The starting design was a 67-residue helical minibinder, modelled with both of its helices against a nuclear transport factor 2 family protein from Pseudomonadota. All structures and outcomes here were computed, and none was checked by experiment.

Target sequence: MRTTAIVVLALAMLASGKARAEDVDKAACVPSTETSRELVRSFYTKALVDKQVRPAFEQYVAPDFVEHKPDIPGGNRDAVMDFLEGIVKDVPEARWEILRTVADNDLVFVHVRFVPATGAPAYALADLFRVDECKIVEHWDVVEPPREGQPNPNSRF

Starting binder: SAMEAIDKLEEAEKGEAKRVYQSWLKKLAEEGKDSPEAIERAKRVYPFMLKMINLHINSARAQVRAQ

Computed backbone of the complex, before any changes:
Amino acid sequence: MRTTAIVVLALAMLASGKARAEDVDKAACVPSTETSRELVRSFYTKALVDKQVRPAFEQYVAPDFVEHKPDIPGGNRDAVMDFLEGIVKDVPEARWEILRTVADNDLVFVHVRFVPATGAPAYALADLFRVDECKIVEHWDVVEPPREGQPNPNSRF
Amino acid sequence: SAMEAIDKLEEAEKGEAKRVYQSWLKKLAEEGKDSPEAIERAKRVYPFMLKMINLHINSARAQVRAQ
Repeated sequence: MRTTAIVVLALAMLASGKARAEDVDKAACVPSTETSRELVRSFYTKALVDKQVRPAFEQYVAPDFVEHKPDIPGGNRDAVMDFLEGIVKDVPEARWEILRTVADNDLVFVHVRFVPATGAPAYALADLFRVDECKIVEHWDVVEPPREGQPNPNSRF
Repeated sequence: SAMEAIDKLEEAEKGEAKRVYQSWLKKLAEEGKDSPEAIERAKRVYPFMLKMINLHINSARAQVRAQ
């Protein structure tokens, strides 16, 4: 009687533990301004700051994702991954520095300083993401390449 | 024409990238930071800058041709 009861409780605890972990993951991703901001910041960090492009897209980006950057042929998730992997291949010392993250419900703006190598002239990036059901579903950007001299004494950053 | 405007844009953007690259090399030399590794790094970055311009310009040309 004691051995049978222990086995039943252990199986219930294991099943409950697995279900609890999955439930916690779903609860941790509740749609809101704050969860949208954290979702996109986590994605951006993993994909670009840490250069784990494909794992980050698989984790955070919907399969039917829409890319609006005009340079991306087909405007789909795989094409963006190919483009970003190409950057990392061409300039393996590249660094993305997240400067500002601002969110309003399902829209998240990320302001980034990108350098293709240490000490290189910087690109200013403005990335806009849309989140739906705790996944990134849409992206636009504006990129300002580096330039020589500027009359404004304030930096782009 | 739209294609002529894109050609002028390409020339302007590549000219600016060249000026930026030359200024970067000059700054490295002036600051004594022009090690062989730093120069080789700059030499990889310049073609990357040109590649990004080419992608942008080619996309603009394709859009005009599709109209």

Below, residues numbered up to 67 are the binder's, and those from 70 upward are the target's. Helix 1 lay along two target loops, with Trp24 on Gly119 to Pro121 and Glu16, Val20 and Ser23 around Pro146 to Glu148. Helix 2 set Phe48 into a hydrophobic patch, flanked by salt bridges from Arg41 and Arg44 to Glu93 and from Lys51 to Asp90. Further along, Met52 met Phe83 and Ser59 reached Pro70.

Trial 1 was Trp24Ile+Ser59Ile. Trp24 had covered Gly119, Ala120 and Pro121, hydrogen-bonding to the Gly119 backbone, while Ser59 bonded to the Pro70 backbone. The pair ranked far worse, and no reliable binding arrangement emerged. Isoleucine offers neither a flat ring nor a side-chain hydrogen bond, so either mutation could have contributed.

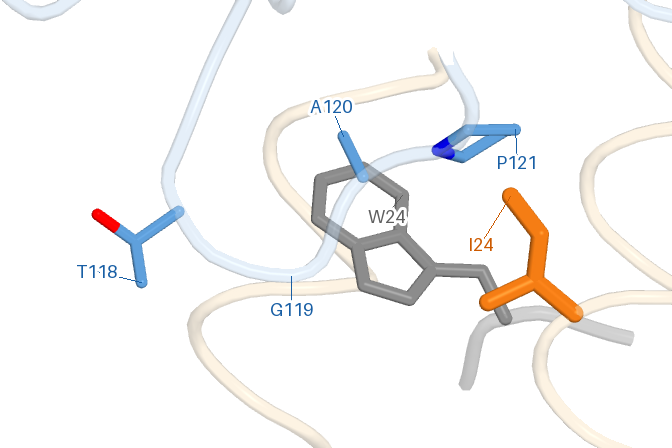
Trp24Ile beside Thr118 to Pro121, with the old side chain gray, the new one orange and target residues blue. Dashes in these pictures mark polar contacts in a single prediction; a bond that most other predictions lack is treated as absent in the text.

Arg41Gln+Arg44Glu, in trial 2, replaced both arginines paired with Glu93, the first of which also touched Ala117. This was predicted to bind better and became the best design so far. Gln41 stayed on Ala117, and Glu44 had no lasting contact. The contacts did not explain the gain, but those exposed salt bridges seemed dispensable.

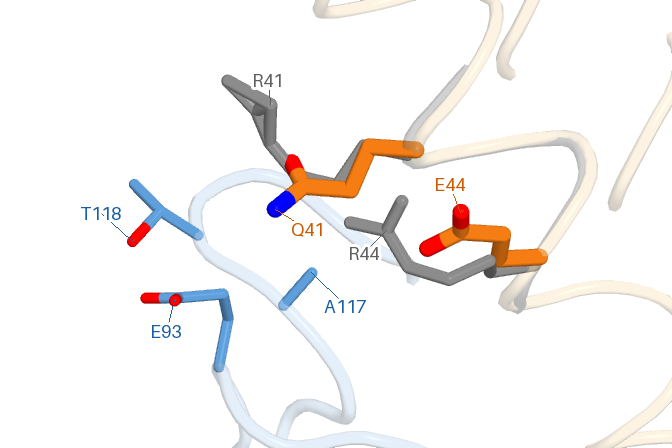
Arg41Gln+Arg44Glu with Glu93, Ala117 and Thr118.

Trial 3 combined Gly15Ala, away from the interface, with Trp24Tyr on the Gly119 loop. The changes were predicted to be harmless, with no real gain, and were not kept. Tyr24 covered the same residues without the hydrogen bond, suggesting that a broad ring mattered more than that bond.

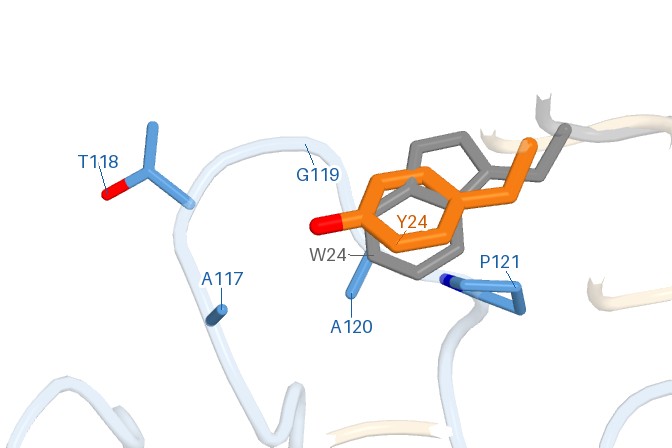
Trp24Tyr with Ala117 to Pro121.

In trial 4, Gln41Arg+Leu55Met changed the glutamine on Ala117 and a leucine that grazed Asp71 and Phe83. The ranking hardly moved, so neither was adopted. Arg41 regained its Glu93 salt bridge and Met55 packed against Asp71 and Phe83, but these additions brought no evident net benefit.

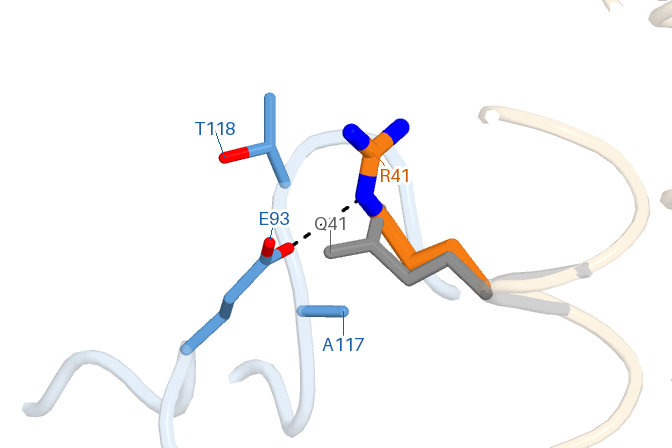
Gln41Arg with Glu93, Ala117 and Thr118.

Trial 5 was Val20Arg+Phe48Lys. Val20 had nestled among Pro121, Pro146, Arg147 and Glu148, and Phe48 among Ile87, Val91, Phe114, Pro116 and Tyr123. Binding was predicted to be far weaker, and the binder could not be placed with confidence. Both mutations put a charge where a nonpolar group had packed, probably at a high cost in lost hydration.

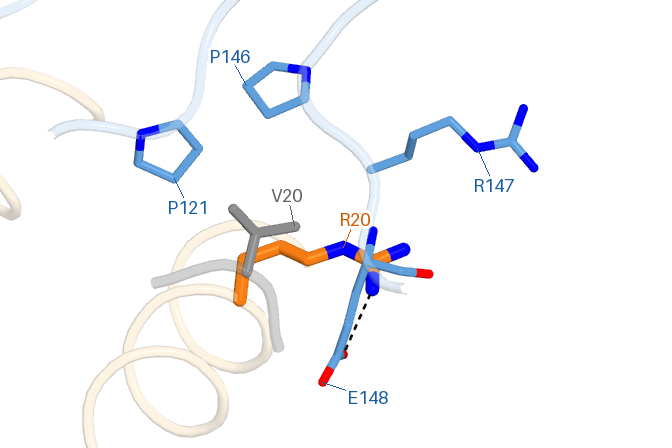
Val20Arg with Pro121 and Pro146 to Glu148.

For trial 6, Trp24His+Met49Phe altered the ring on the Gly119 loop and a methionine that brushed Tyr123 and Pro146. It ranked much worse. His24 held Ala120 and Pro121 but lost Gly119, while Phe49 pressed against Pro121, Tyr123 and Pro146. Histidine may have covered too little of the loop, or phenylalanine may have crowded it.

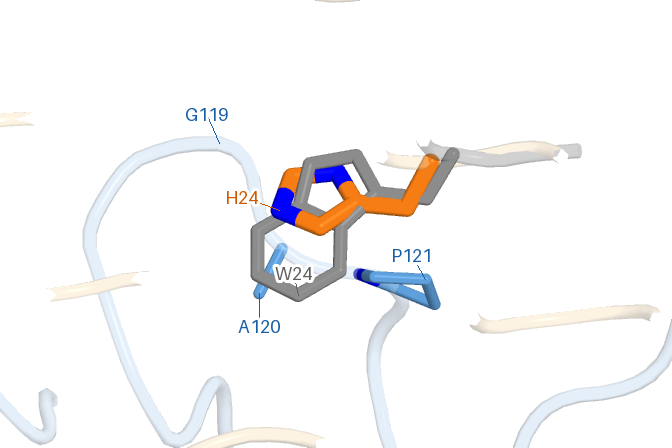
Trp24His with Gly119 to Pro121.

Val20Tyr+His56Glu followed in trial 7, changing the valine between Pro121 and the Arg147 loop and a histidine just touching Asp71. This was predicted to weaken binding greatly. Tyr20 kept the valine's partners and hydrogen-bonded to the Arg147 backbone, but Glu16 and Ser23 lost packing on that loop. The ring perhaps displaced its neighbours, and Glu56 brought a like charge near Asp71.

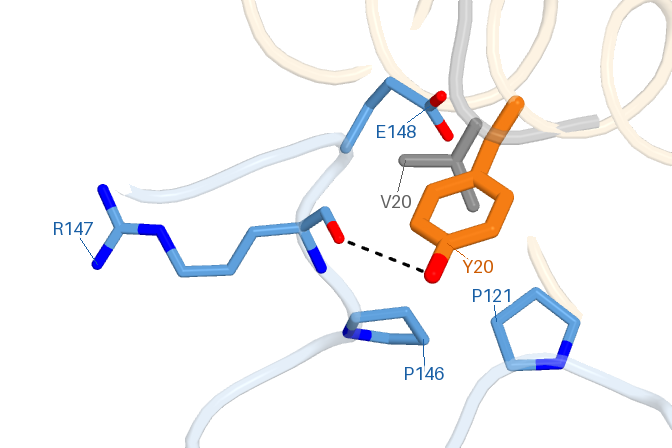
Val20Tyr with Pro121 and Pro146 to Glu148.

Trial 8 tried Glu16Gln+Val45Pro+Leu55Phe. Glu16 had rested on Arg147 and bonded to the Glu148 backbone, Val45 had touched Pro116, and Leu55 had skimmed Asp71 and Phe83. The design ranked far worse, with no dependable model of the complex. Proline was a natural suspect because it disrupts helical hydrogen bonding, though its effect was not isolated.

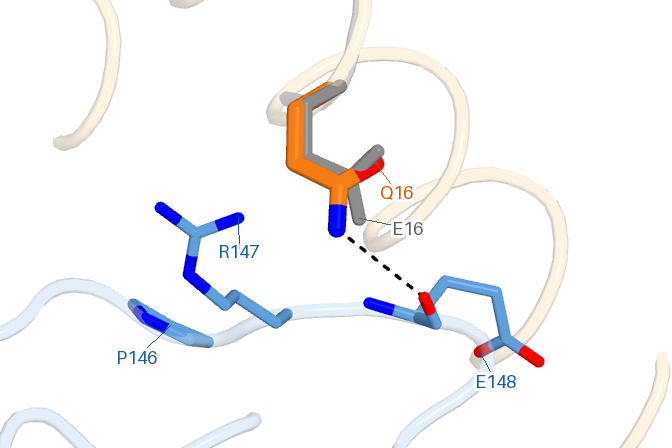
Glu16Gln with Pro146 to Glu148.

Trial 9, Glu16Gln+Met52Ala+Leu55Tyr, changed the same glutamate beside Arg147 and two residues then lightly touching Phe83. It was predicted to bind much more weakly. Gln16 retained the backbone bond, Ala52 lost contact, and Tyr55 lay on Asp71 and Phe83. Losing the negative charge near Arg147 or reshaping the cover over Phe83 might account for it.

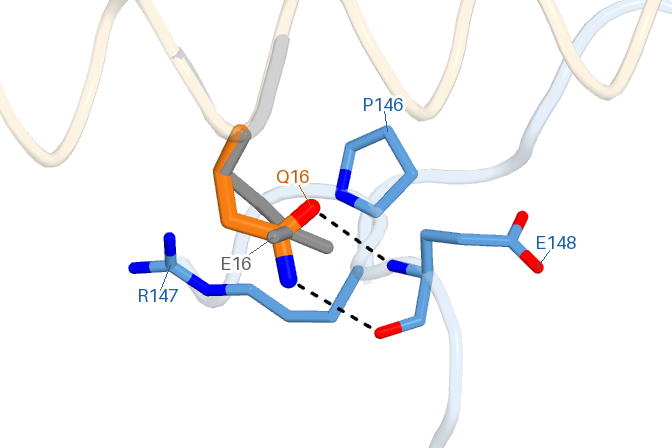
Glu16Gln beside Pro146, Arg147 and Glu148.

In trial 10, Met49Ile+His56Met+Ser59Tyr replaced light contacts with Tyr123, Pro146 and Asp71, along with the hydrogen bond to Pro70. Together they were predicted to be very harmful. Ile49 only grazed Tyr123, Met56 had no stable partner, and Tyr59 leaned on Pro70 without the bond. Added bulk apparently did not make up for what was lost.

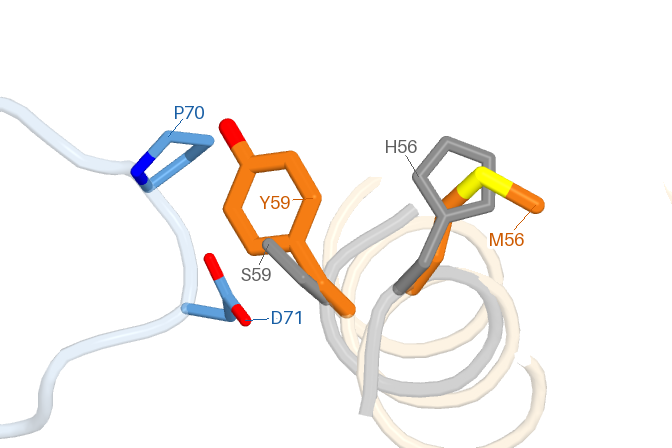
Ser59Tyr and His56Met with Pro70 and Asp71.

Trp24Leu+Ser59Ile, trial 11, again changed the residues bonded to Gly119 and Pro70. It ranked far below the best design so far. Leu24 reached only Ala120, while Ile59 packed on Pro70 and Asp71. Poor coverage of the Gly119 loop was a plausible cause, although Ile59 could share the blame.

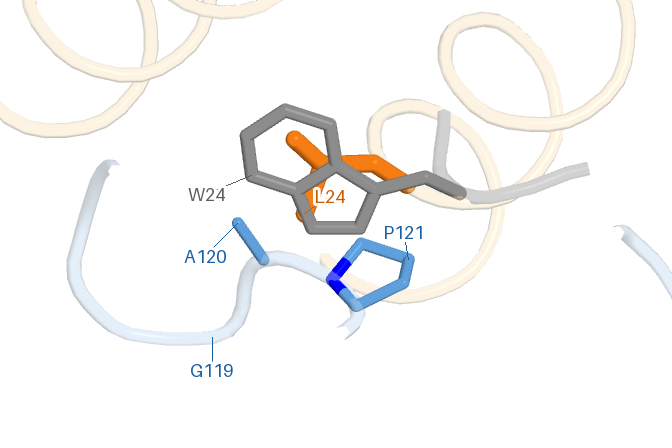
Trp24Leu with Gly119 to Pro121.

Trial 12 joined Trp24Tyr, on the Gly119 loop, to Glu30Lys+Glu44Arg, at positions with no persistent target contact. It was predicted to bind more tightly, and all three mutations were carried forward. Tyr24 covered the loop, Arg44 packed on Pro92, Gln41 shifted from Ala117 to Glu93, and Lys30 stayed clear. Since Tyr24 had appeared in a neutral trial, the added positive charge may have helped near Asp90 and Glu93, but no mutation was tested alone.

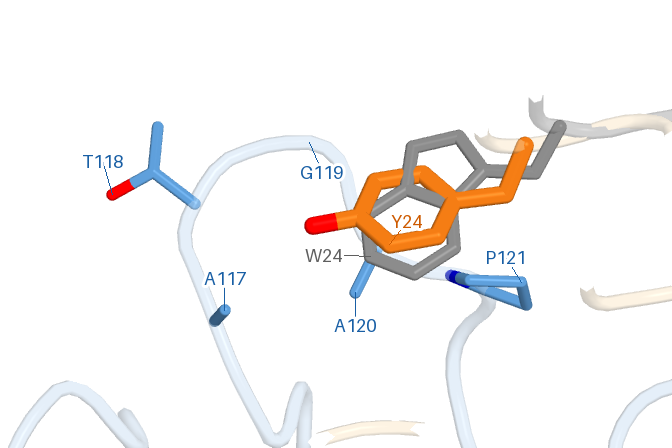
Trp24Tyr beside Ala117 to Pro121.

Arg19Phe+Leu55Val made up trial 13. Arg19 had brushed Glu148, and Leu55 by then rested on Phe83. The prediction was for worse binding. Phe19 packed on Glu148, and Val55 touched Asp71 instead of Phe83. Valine may have been too short and a poorer helix former, while Phe19 removed a charge complementary to Glu148.

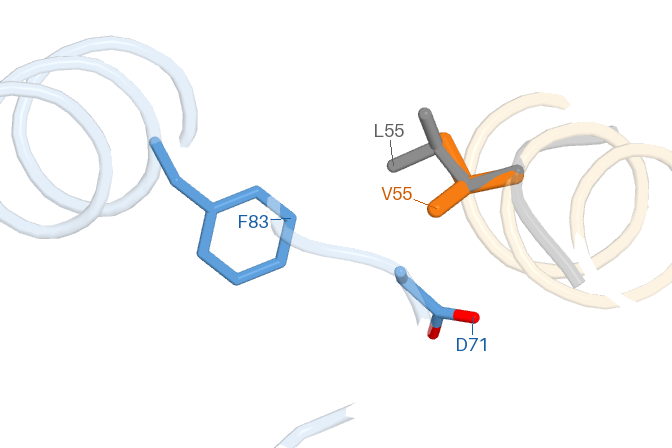
Leu55Val with Asp71 and Phe83.

Trial 14, Arg19Lys+Phe48Leu+Ser59Phe, changed the arginine near Glu148, the ring in the hydrophobic patch and the serine bonded to Pro70. It ranked far worse. Lys19 still grazed Glu148 and Phe59 lay on Pro70 without the bond, while Leu48 lost Ile87 and Tyr123. Leucine probably underfilled the patch.

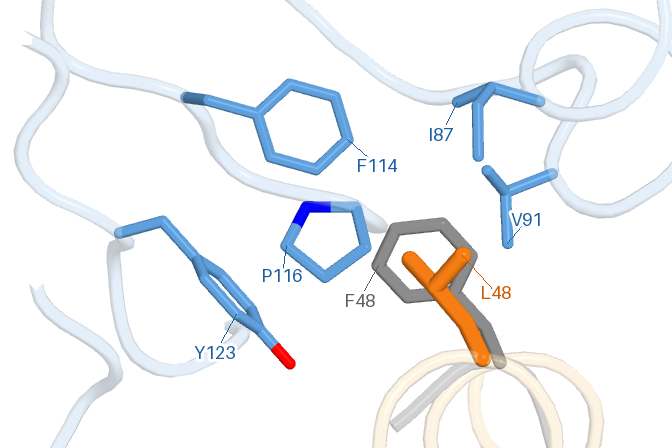
Phe48Leu with Ile87, Val91, Phe114, Pro116 and Tyr123.

In trial 15, Phe48Tyr+Lys51Trp+Ser59Gly altered that same ring, the Asp90 salt bridge and the Pro70 hydrogen bond. Much weaker binding was predicted. Tyr48 kept the phenylalanine's partners, Trp51 moved onto Phe83 and Ile87, Met52 lost its packing on Phe83, and Gly59 lost contact. A buried hydroxyl, the missing salt bridge or a glycine-loosened helix could each have contributed.

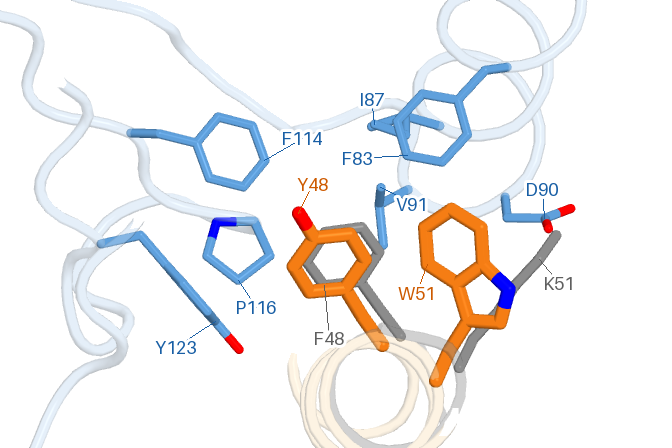
Phe48Tyr+Lys51Trp with Phe83, Ile87, Asp90, Val91, Phe114, Pro116 and Tyr123.

Trial 16 was Val20Ile+Arg44Lys+Ser59Gln, at residues touching the Pro121 and Arg147 loops, Pro92 and Pro70, respectively. It ranked about level and was not kept. Ile20 preserved the valine's contacts, Lys44 skimmed Asp90 to Pro92, and Gln59 packed on Pro70. Ser23 lost Glu148, which now lay near the like-charged Glu16. Keeping each side chain's general character seemed tolerable, even without the Pro70 bond.

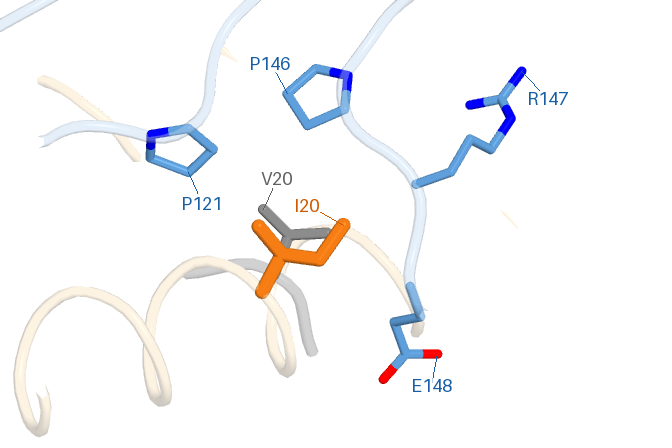
Val20Ile with Pro121 and Pro146 to Glu148.

For trial 17, Ser23Asp+Met49Ser+Leu55Phe replaced the serine hydrogen-bonded to Glu148, the methionine near Tyr123 and Pro146, and the leucine on Phe83. This was predicted to weaken binding sharply. Asp23 sat close to Glu148, Ser49 only brushed Tyr123, and Phe55 met Asp71 and Phe83. Trading a hydrogen bond for charge repulsion was a likely contributor.

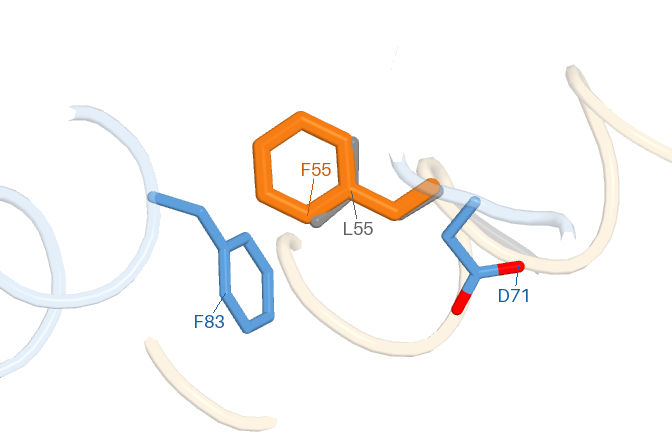
Leu55Phe with Asp71 and Phe83.

Trial 18, Glu16Gln+Tyr24Trp+Phe48Ile, changed the residues on Arg147, the Gly119 loop and the hydrophobic patch. It ranked much worse and yielded no trustworthy placement. Tryptophan had been accommodated earlier, so suspicion fell on losing the Phe48 ring or the Glu16 charge.

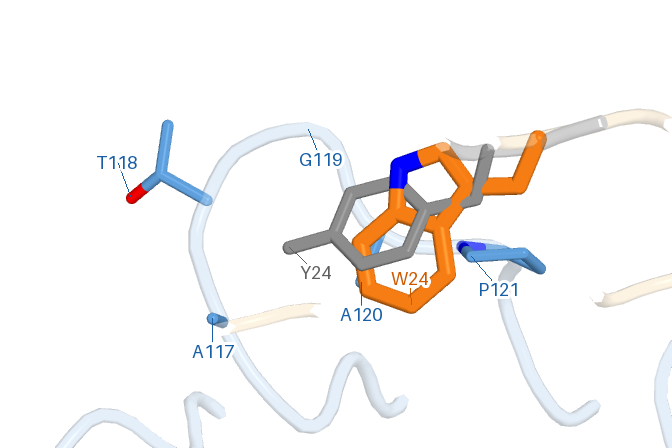
Tyr24Trp with Ala117 to Pro121.

The best design overall came from trial 12. It had a confidently modelled interface and was predicted to bind far better than the start. With position 44 back to arginine, its net mutations were Trp24Tyr+Glu30Lys+Arg41Gln.

Final binder: SAMEAIDKLEEAEKGEAKRVYQSYLKKLAKEGKDSPEAIEQAKRVYPFMLKMINLHINSARAQVRAQ

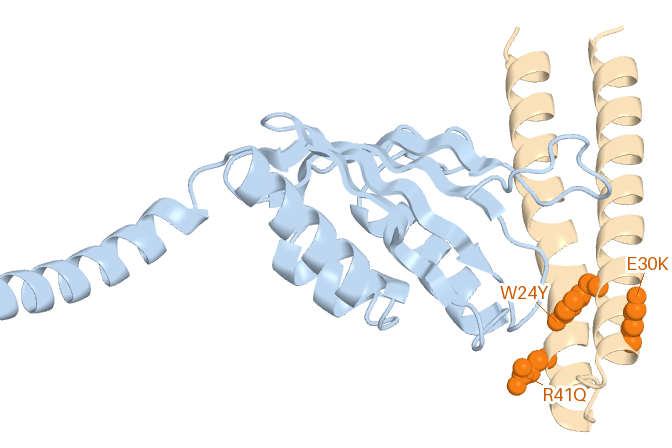
The final complex, with the target pale blue, the binder pale orange and side chains that differ from the start as orange spheres.

For this target, the predictions favor phenylalanine at binder position 48 to fill the hydrophobic patch, tyrosine or tryptophan at 24 across Gly119 to Pro121, and valine or isoleucine at 20. Around these, they favor Glu16 beside Arg147, Ser23 by Glu148, Val45 on Pro116, Lys51 opposite Asp90, and Met52 with leucine or methionine at 55 over Phe83. Position 59 appears to suit a polar serine or glutamine, while 41 and 44 allow more variety and need no salt bridge to Glu93.

The predictions argue against charge at 20 or 48, smaller side chains at 24, rings at 20 or 55, hydrophobic bulk at 59, acids facing Glu148 or Asp71, and proline within helix 2. Replacing Met49 also accompanied large predicted losses each time. Because every trial combined mutations, these preferences remain inferences about individual positions.